Nanobody variants against an HPt domain-containing protein

The nanobody covers a mostly helical surface of an HPt domain-containing protein from Chromatiaceae, where a nonpolar patch of alanine, proline, leucine, valine and tryptophan is bordered by charged residues. All structures and effects on binding described here are computed, and none has been measured.

Target sequence: MTTADIKAIHDPDLALARAGGRADVRDGTLIGLLDLLDDPTRGGLLLDVDRYSRETAVCREAAHRAVGVARQAATPQLEALLVALEEALAAGDLAAAARWGQRLPAAVEAVCTVLGGNGSSGQMSD

Starting nanobody: EVQLVESGGRLVRTGGSLRLSCAASGFTLSIYTVGWFRQAPGKEREVVAAIETIIGYTWHADFVKGRFTISRDNAKNTVYLQMNSLKPEDTAVYYCAASKDPVTTYSPSDYDYWGQGTQVTVSS

Folding the sequences together gives this model.
Amino acid sequence: MTTADIKAIHDPDLALARAGGRADVRDGTLIGLLDLLDDPTRGGLLLDVDRYSRETAVCREAAHRAVGVARQAATPQLEALLVALEEALAAGDLAAAARWGQRLPAAVEAVCTVLGGNGSSGQMSD
Amino acid sequence: EVQLVESGGRLVRTGGSLRLSCAASGFTLSIYTVGWFRQAPGKEREVVAAIETIIGYTWHADFVKGRFTISRDNAKNTVYLQMNSLKPEDTAVYYCAASKDPVTTYSPSDYDYWGQGTQVTVSS
Repeated sequence: MTTADIKAIHDPDLALARAGGRADVRDGTLIGLLDLLDDPTRGGLLLDVDRYSRETAVCREAAHRAVGVARQAATPQLEALLVALEEALAAGDLAAAARWGQRLPAAVEAVCTVLGGNGSSGQMSD
Repeated sequence: EVQLVESGGRLVRTGGSLRLSCAASGFTLSIYTVGWFRQAPGKEREVVAAIETIIGYTWHADFVKGRFTISRDNAKNTVYLQMNSLKPEDTAVYYCAASKDPVTTYSPSDYDYWGQGTQVTVSS
């Protein structure tokens, strides 16, 4: 994974700027994003692609909310994937939605990996 | 039929400035990343800068950081590369490329559409 790939997964300088220069807010926003996507009653339902056809409107709203949090956390690849998913759900294109949604677990794991990859201390497992 | 047309490449002196343009037509909502690449004679094509077209996120290679800036004009469907403090080693053909995949690395093999290239030559 290249340096370019790492910043596209999570850009800590951009995240700090979006947190008004406060590292505690920056870190809390990223943790909040991961918590949101781990909770099946909030954003975590997006990781279950089979729900898209059964609960399209709920998944679309969850995707919309997750976009905002991913933006604030400065996770641009995850944000772009969530935007693509939200747009597909809004258009009723469930095949495209499933293709994007199938990528969400790997995109979330990439964020977890970058967060812990510098040594180390932050190897997250759920 | 996404088409990318680069323009603005020319001869400039060391220390000079130049702005490249990448005009896109035939867009669909499936275009997520636009990148500028360059290739000097005998060298491999390398990424210079990229922008996520939906979210506006930008990235710049370390060797151009502080000198080059990628930007987008949404109204014109145009992506720019502002090149300042040019050096002879910046001499290359510059290519605009676009990807349909929001989870794209910055490898040339991940880009689906390519422009024809525009020559930038930086003289001593």

Numbering is sequential along each chain and follows no antibody scheme. Each mutant is made from, and compared with, the template: the best design so far.

1. What does K100D do in the binder's CDR3? Prediction: It is beneficial, and the mutant becomes the template. Lysine and aspartate both only graze target Trp100, so direct contacts do not explain the gain. A negative charge may better suit a region that includes target Arg99 and Arg103.

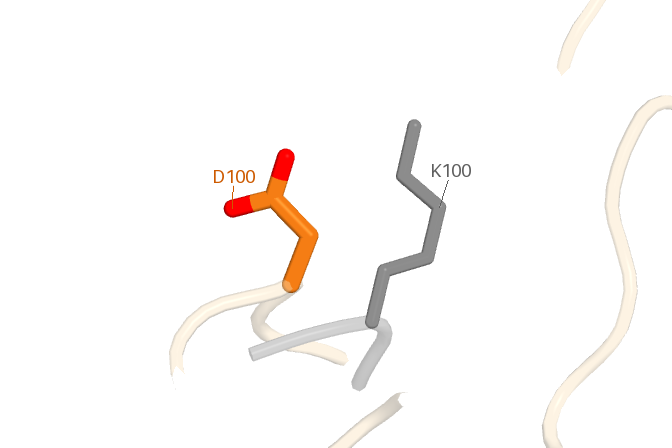
K100D, with the old side chain gray and the new one orange; target residues, blue in these close-ups, are too distant to be drawn here. Each close-up shows one of several predicted models, with close polar atoms joined by dashes; the description keeps to bonds found in a majority of the models.

2. How do Y57D in CDR2 and D101N in CDR3 fare together? Prediction: The mutant ranks far lower and is set aside. In the template, Tyr57 hydrogen-bonds to target Asp11 and rests against Leu14 and Pro76, while binder Asp101 forms a salt bridge with target Arg103. The mutant cannot be placed reliably on the target. Losing the ring, the charge pair or both could be responsible.

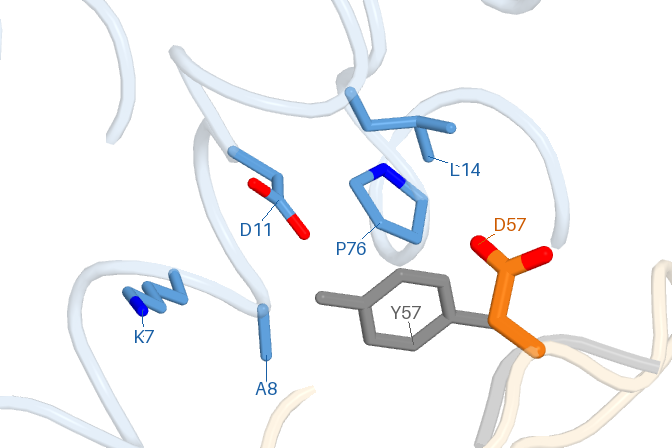
Y57D overlaid on the template's pose, with target Lys7, Ala8, Asp11, Leu14 and Pro76.

3. What follows from P102Y and T105K, both in CDR3? Prediction: Computed affinity decreases sharply, so the template stays. Binder Pro102 nestles against target Ala80, Leu81 and Trp100, and binder Thr105 meets target Asp5. No dependable binding geometry emerges after the edits. Tyrosine may be too bulky for the proline's site, but its effect cannot be separated from the lysine's.

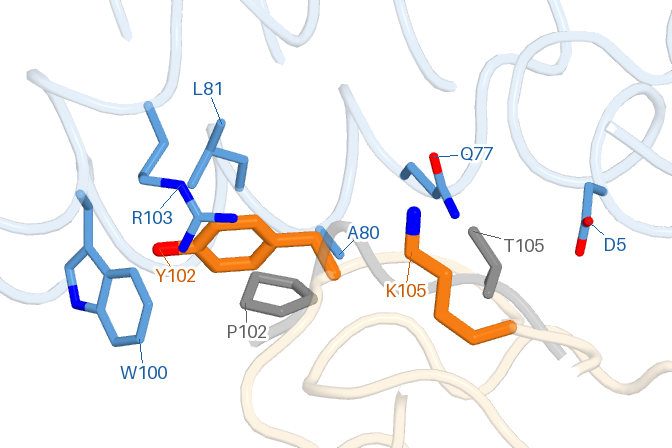
P102Y and T105K overlaid on the template's pose, near target Asp5, Ala80, Leu81 and Trp100.

4. What happens with I54S in CDR2? Prediction: The mutant outperforms the template in silico and replaces it. Binder Ile54 leans on target Val83, whereas serine only brushes Ala80 and Val83. A large nonpolar side chain appears unnecessary here, although the lighter contact does not itself explain the gain.

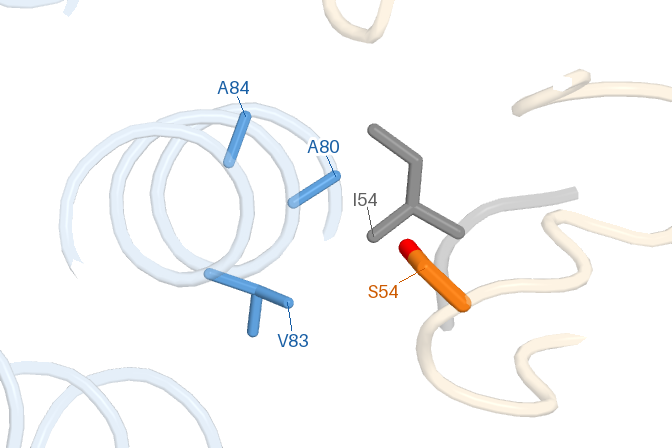
I54S beside target Ala80, Val83 and Ala84.

5. How does Y57E in CDR2 compare? Prediction: It is strongly deleterious, and Tyr57 is retained. The tyrosine hydrogen-bonds to target Asp11 and lies against Leu14 and Pro76; with glutamate, the binder's placement is uncertain. Glutamate probably cannot replace the ring's packing, and its charge may repel target Asp11.

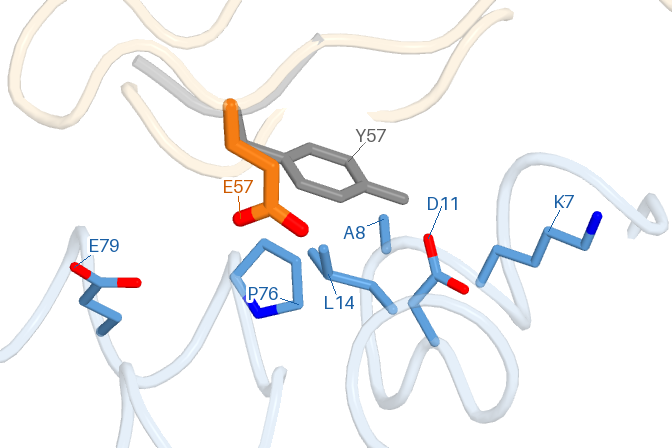
Y57E overlaid on the template's pose, near target Ala8, Asp11, Leu14 and Pro76.

6. What is the effect of V103P in CDR3? Prediction: The mutant comes out far behind and is dropped. Binder Val103 fits against target Gln77, Leu81 and Arg103, while the proline version yields no trustworthy complex. Proline restricts the backbone and removes its amide hydrogen, which could distort the loop.

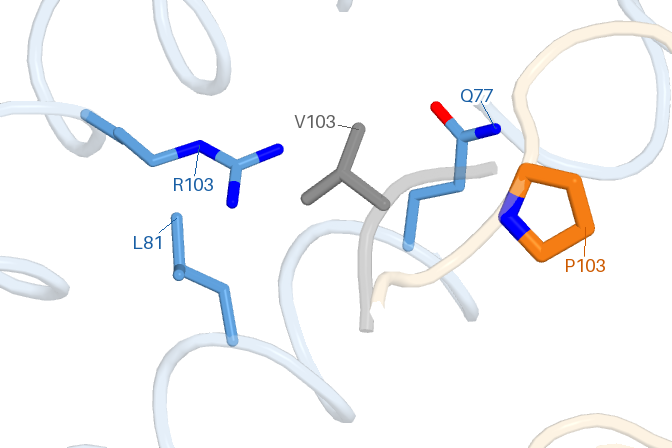
V103P overlaid on the template's pose, with target Gln77, Leu81 and Arg103.

7. What about S54T in CDR2 with P102N in CDR3? Prediction: The pair underperforms badly in silico, and neither edit is kept. Binder Ser54 only skims target Ala80 and Val83, whereas binder Pro102 sits on target Ala80, Leu81 and Trp100. The mutant's position is unresolved. A polar asparagine on that nonpolar patch is a plausible cause, though it is not tested alone.

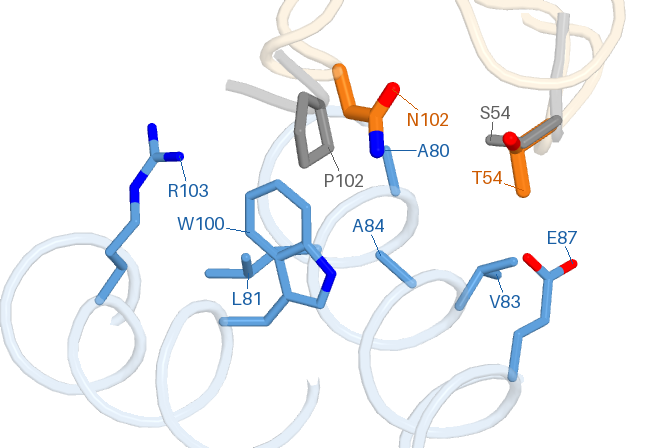
S54T and P102N overlaid on the template's pose, near target Ala80, Leu81, Val83 and Trp100.

8. Where do S54G and P102L, at the same positions, place the design? Prediction: It ranks far lower, leaving the template unchanged. No reliable arrangement shows what replaces the serine's light touch or the proline's packing. Leucine is nonpolar, so the patch may need proline's compact shape or rigidity as well, but glycine could also loosen CDR2.

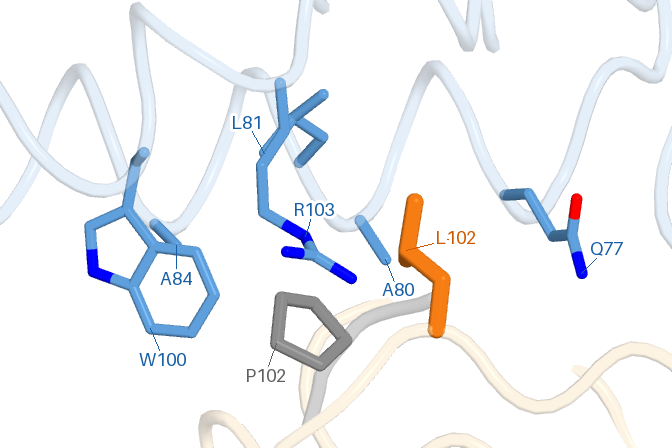
P102L among target Gln77, Ala80, Leu81, Ala84, Trp100 and Arg103.

9. What does I55Y do in CDR2? Prediction: Modelled affinity decreases steeply, so Ile55 stays. The isoleucine presses against target Pro76, Glu79 and Ala80, and the tyrosine mutant has no clear placement. Its larger ring may not fit against this stretch of helix.

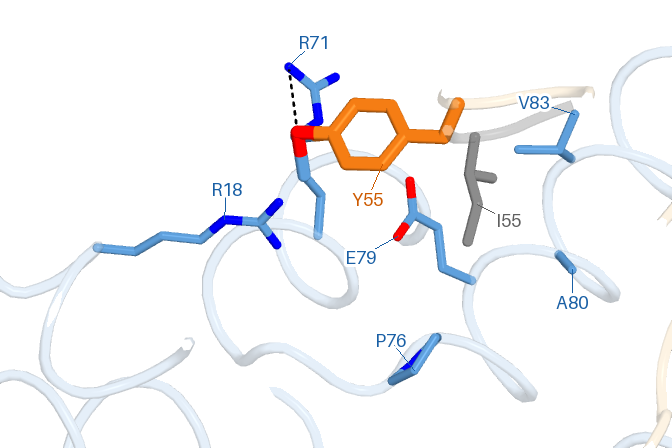
I55Y with target Arg18, Arg71, Pro76, Glu79, Ala80 and Val83.

10. How does E52N in CDR2 fare? Prediction: It comes out far ahead and is carried forward. Both side chains make only glancing contact with target Ala80, and the changes appear elsewhere. Binder Asp100 gains a salt bridge with target Arg99. Binder Tyr57 leaves target Asp11 and Leu14 and hydrogen-bonds to the backbone of target Ala8. Removing a charge beside a nonpolar surface may lower the cost of shedding water and let the binder settle differently.

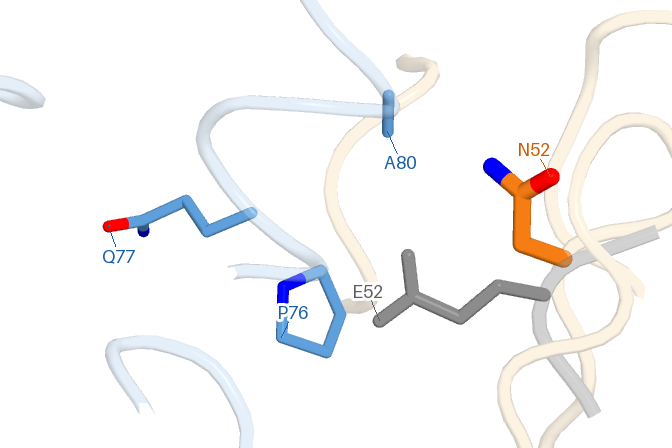
E52N near target Pro76, Gln77 and Ala80.

11. What comes of I31N in CDR1? Prediction: The edit is strongly deleterious and is discarded. Binder Ile31 has no consistent target contact, and asparagine just reaches target Glu87. Binder Tyr57 shifts from target Ala8 back to Asp11 and Leu14, and the bridge from binder Asp100 to target Arg99 disappears. The cost may therefore be indirect.

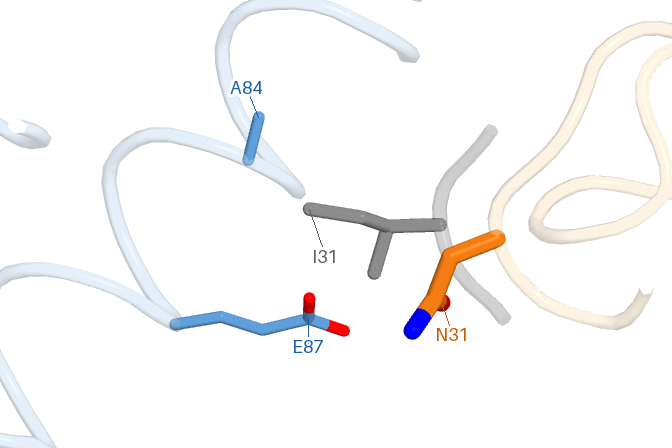
I31N near target Ala84 and Glu87.

12. What does I31K do at that position? Prediction: The mutant ranks far lower, and the template stands. Neither side chain engages the target steadily. Binder Tyr57 again trades its hydrogen bond with the target's Ala8 backbone for one with Asp11. Ile31 may help shape the binder's own loops, though the contacts do not establish this.

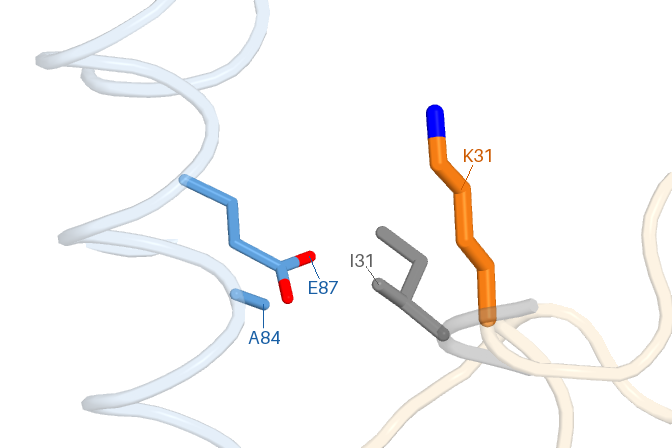
I31K near target Ala84 and Glu87.

13. How does I31N behave alongside I55V in CDR2? Prediction: Expected affinity decreases greatly, so both edits are dropped. Binder Asn31 now hydrogen-bonds to target Glu87, where isoleucine has no lasting contact. The shorter binder Val55 keeps target Glu79 and Ala80 but loses Pro76 and Val83. Since I31N alone also ranks far lower, valine's share is unclear. The added hydrogen bond is not enough to rescue the pair.

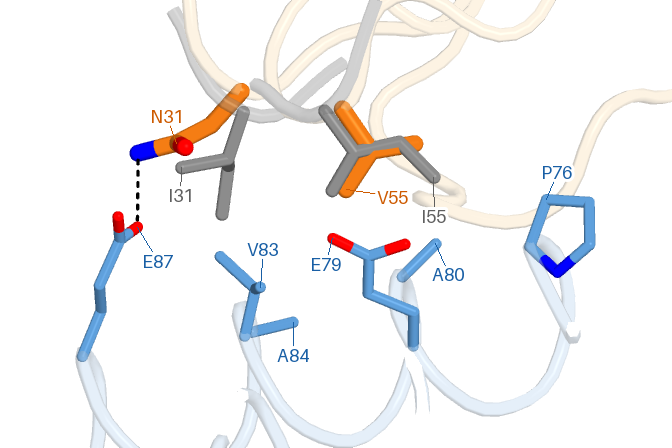
I31N and I55V with target Pro76, Glu79, Ala80, Val83, Ala84 and Glu87.

14. What results from S54A in CDR2 with T104I in CDR3? Prediction: The mutant ranks higher and becomes the template. Alanine, like serine, scarcely meets target Val83, and neither residue at binder position 104 holds a target contact. Elsewhere, binder Tyr32 gains packing against target Glu87. Both edits replace a hydroxyl-bearing side chain with a nonpolar one and may adjust the loops, but neither can be credited alone.

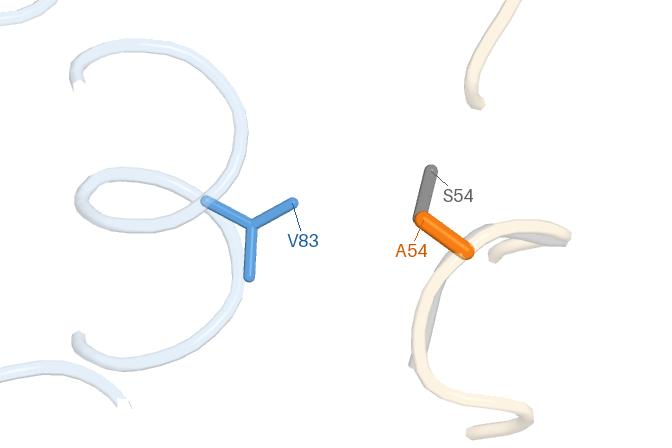
S54A beside target Val83.

15. What is the effect of Y57W in CDR2? Prediction: It underperforms in silico, and tyrosine stays. Both rings lie against target Ala8 and Pro76, but tryptophan lacks the tyrosine's hydrogen bonds to target Asp5 and the Ala8 backbone. Binder Trp59 also moves from target Asp5 to Ala4. This site seems to reward hydrogen bonding as well as aromatic packing.

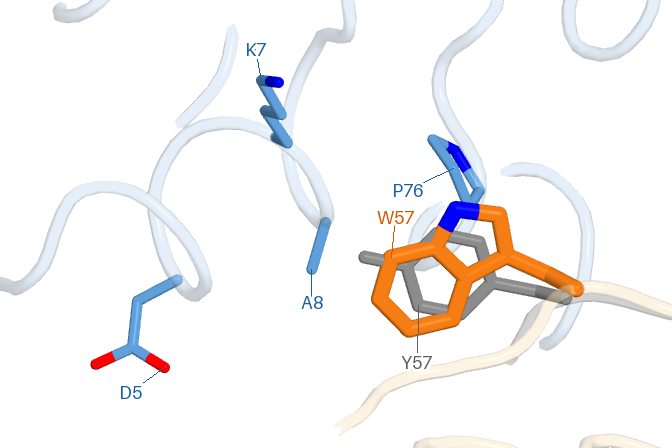
Y57W with target Asp5, Lys7, Ala8 and Pro76.

The best design overall differs from the start by E52N, I54A, K100D and T104I. It ranks far higher than the start, and its interface is predicted with confidence.

Final nanobody: EVQLVESGGRLVRTGGSLRLSCAASGFTLSIYTVGWFRQAPGKEREVVAAINTAIGYTWHADFVKGRFTISRDNAKNTVYLQMNSLKPEDTAVYYCAASDDPVITYSPSDYDYWGQGTQVTVSS

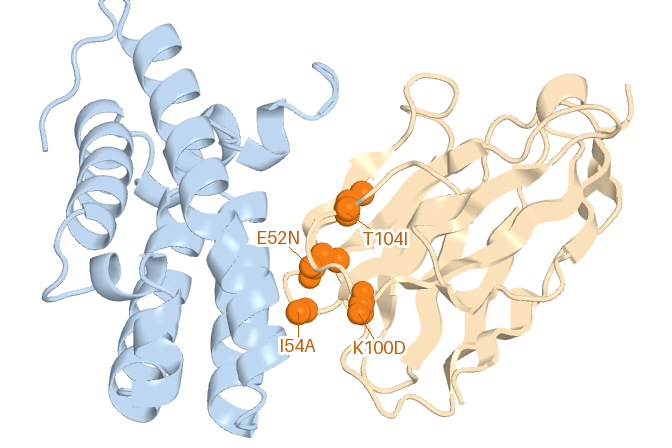
The whole final complex, with the target pale blue, the binder pale orange and side chains that differ from the start as orange spheres.

What does this target want from a binder? The predictions favor a closely fitted nonpolar center: binder Pro102 on target Ala80, Leu81, Ala84 and Trp100, binder Val103 on target Gln77 and Leu81, and binder Ile55 on target Pro76, Glu79 and Ala80. Around it, they favor acidic side chains, with binder Asp100 and Asp101 pairing with target Arg99 and Arg103 respectively. Aromatic residues complete the rim. Binder Tyr57 hydrogen-bonds to target Asp5 and the Ala8 backbone, binder Tyr32 hydrogen-bonds to target Glu87, and binder Trp59 rests on target Asp5.

Binder positions with little contact matter too, and the predictions prefer neutral asparagine at 52, a small residue at 54 and isoleucine at 31. They disfavor an acid or tryptophan at 57, tyrosine at 55, proline at 103, and asparagine or lysine at 31. Replacing Pro102 also looks risky, although every such mutant carries a second edit.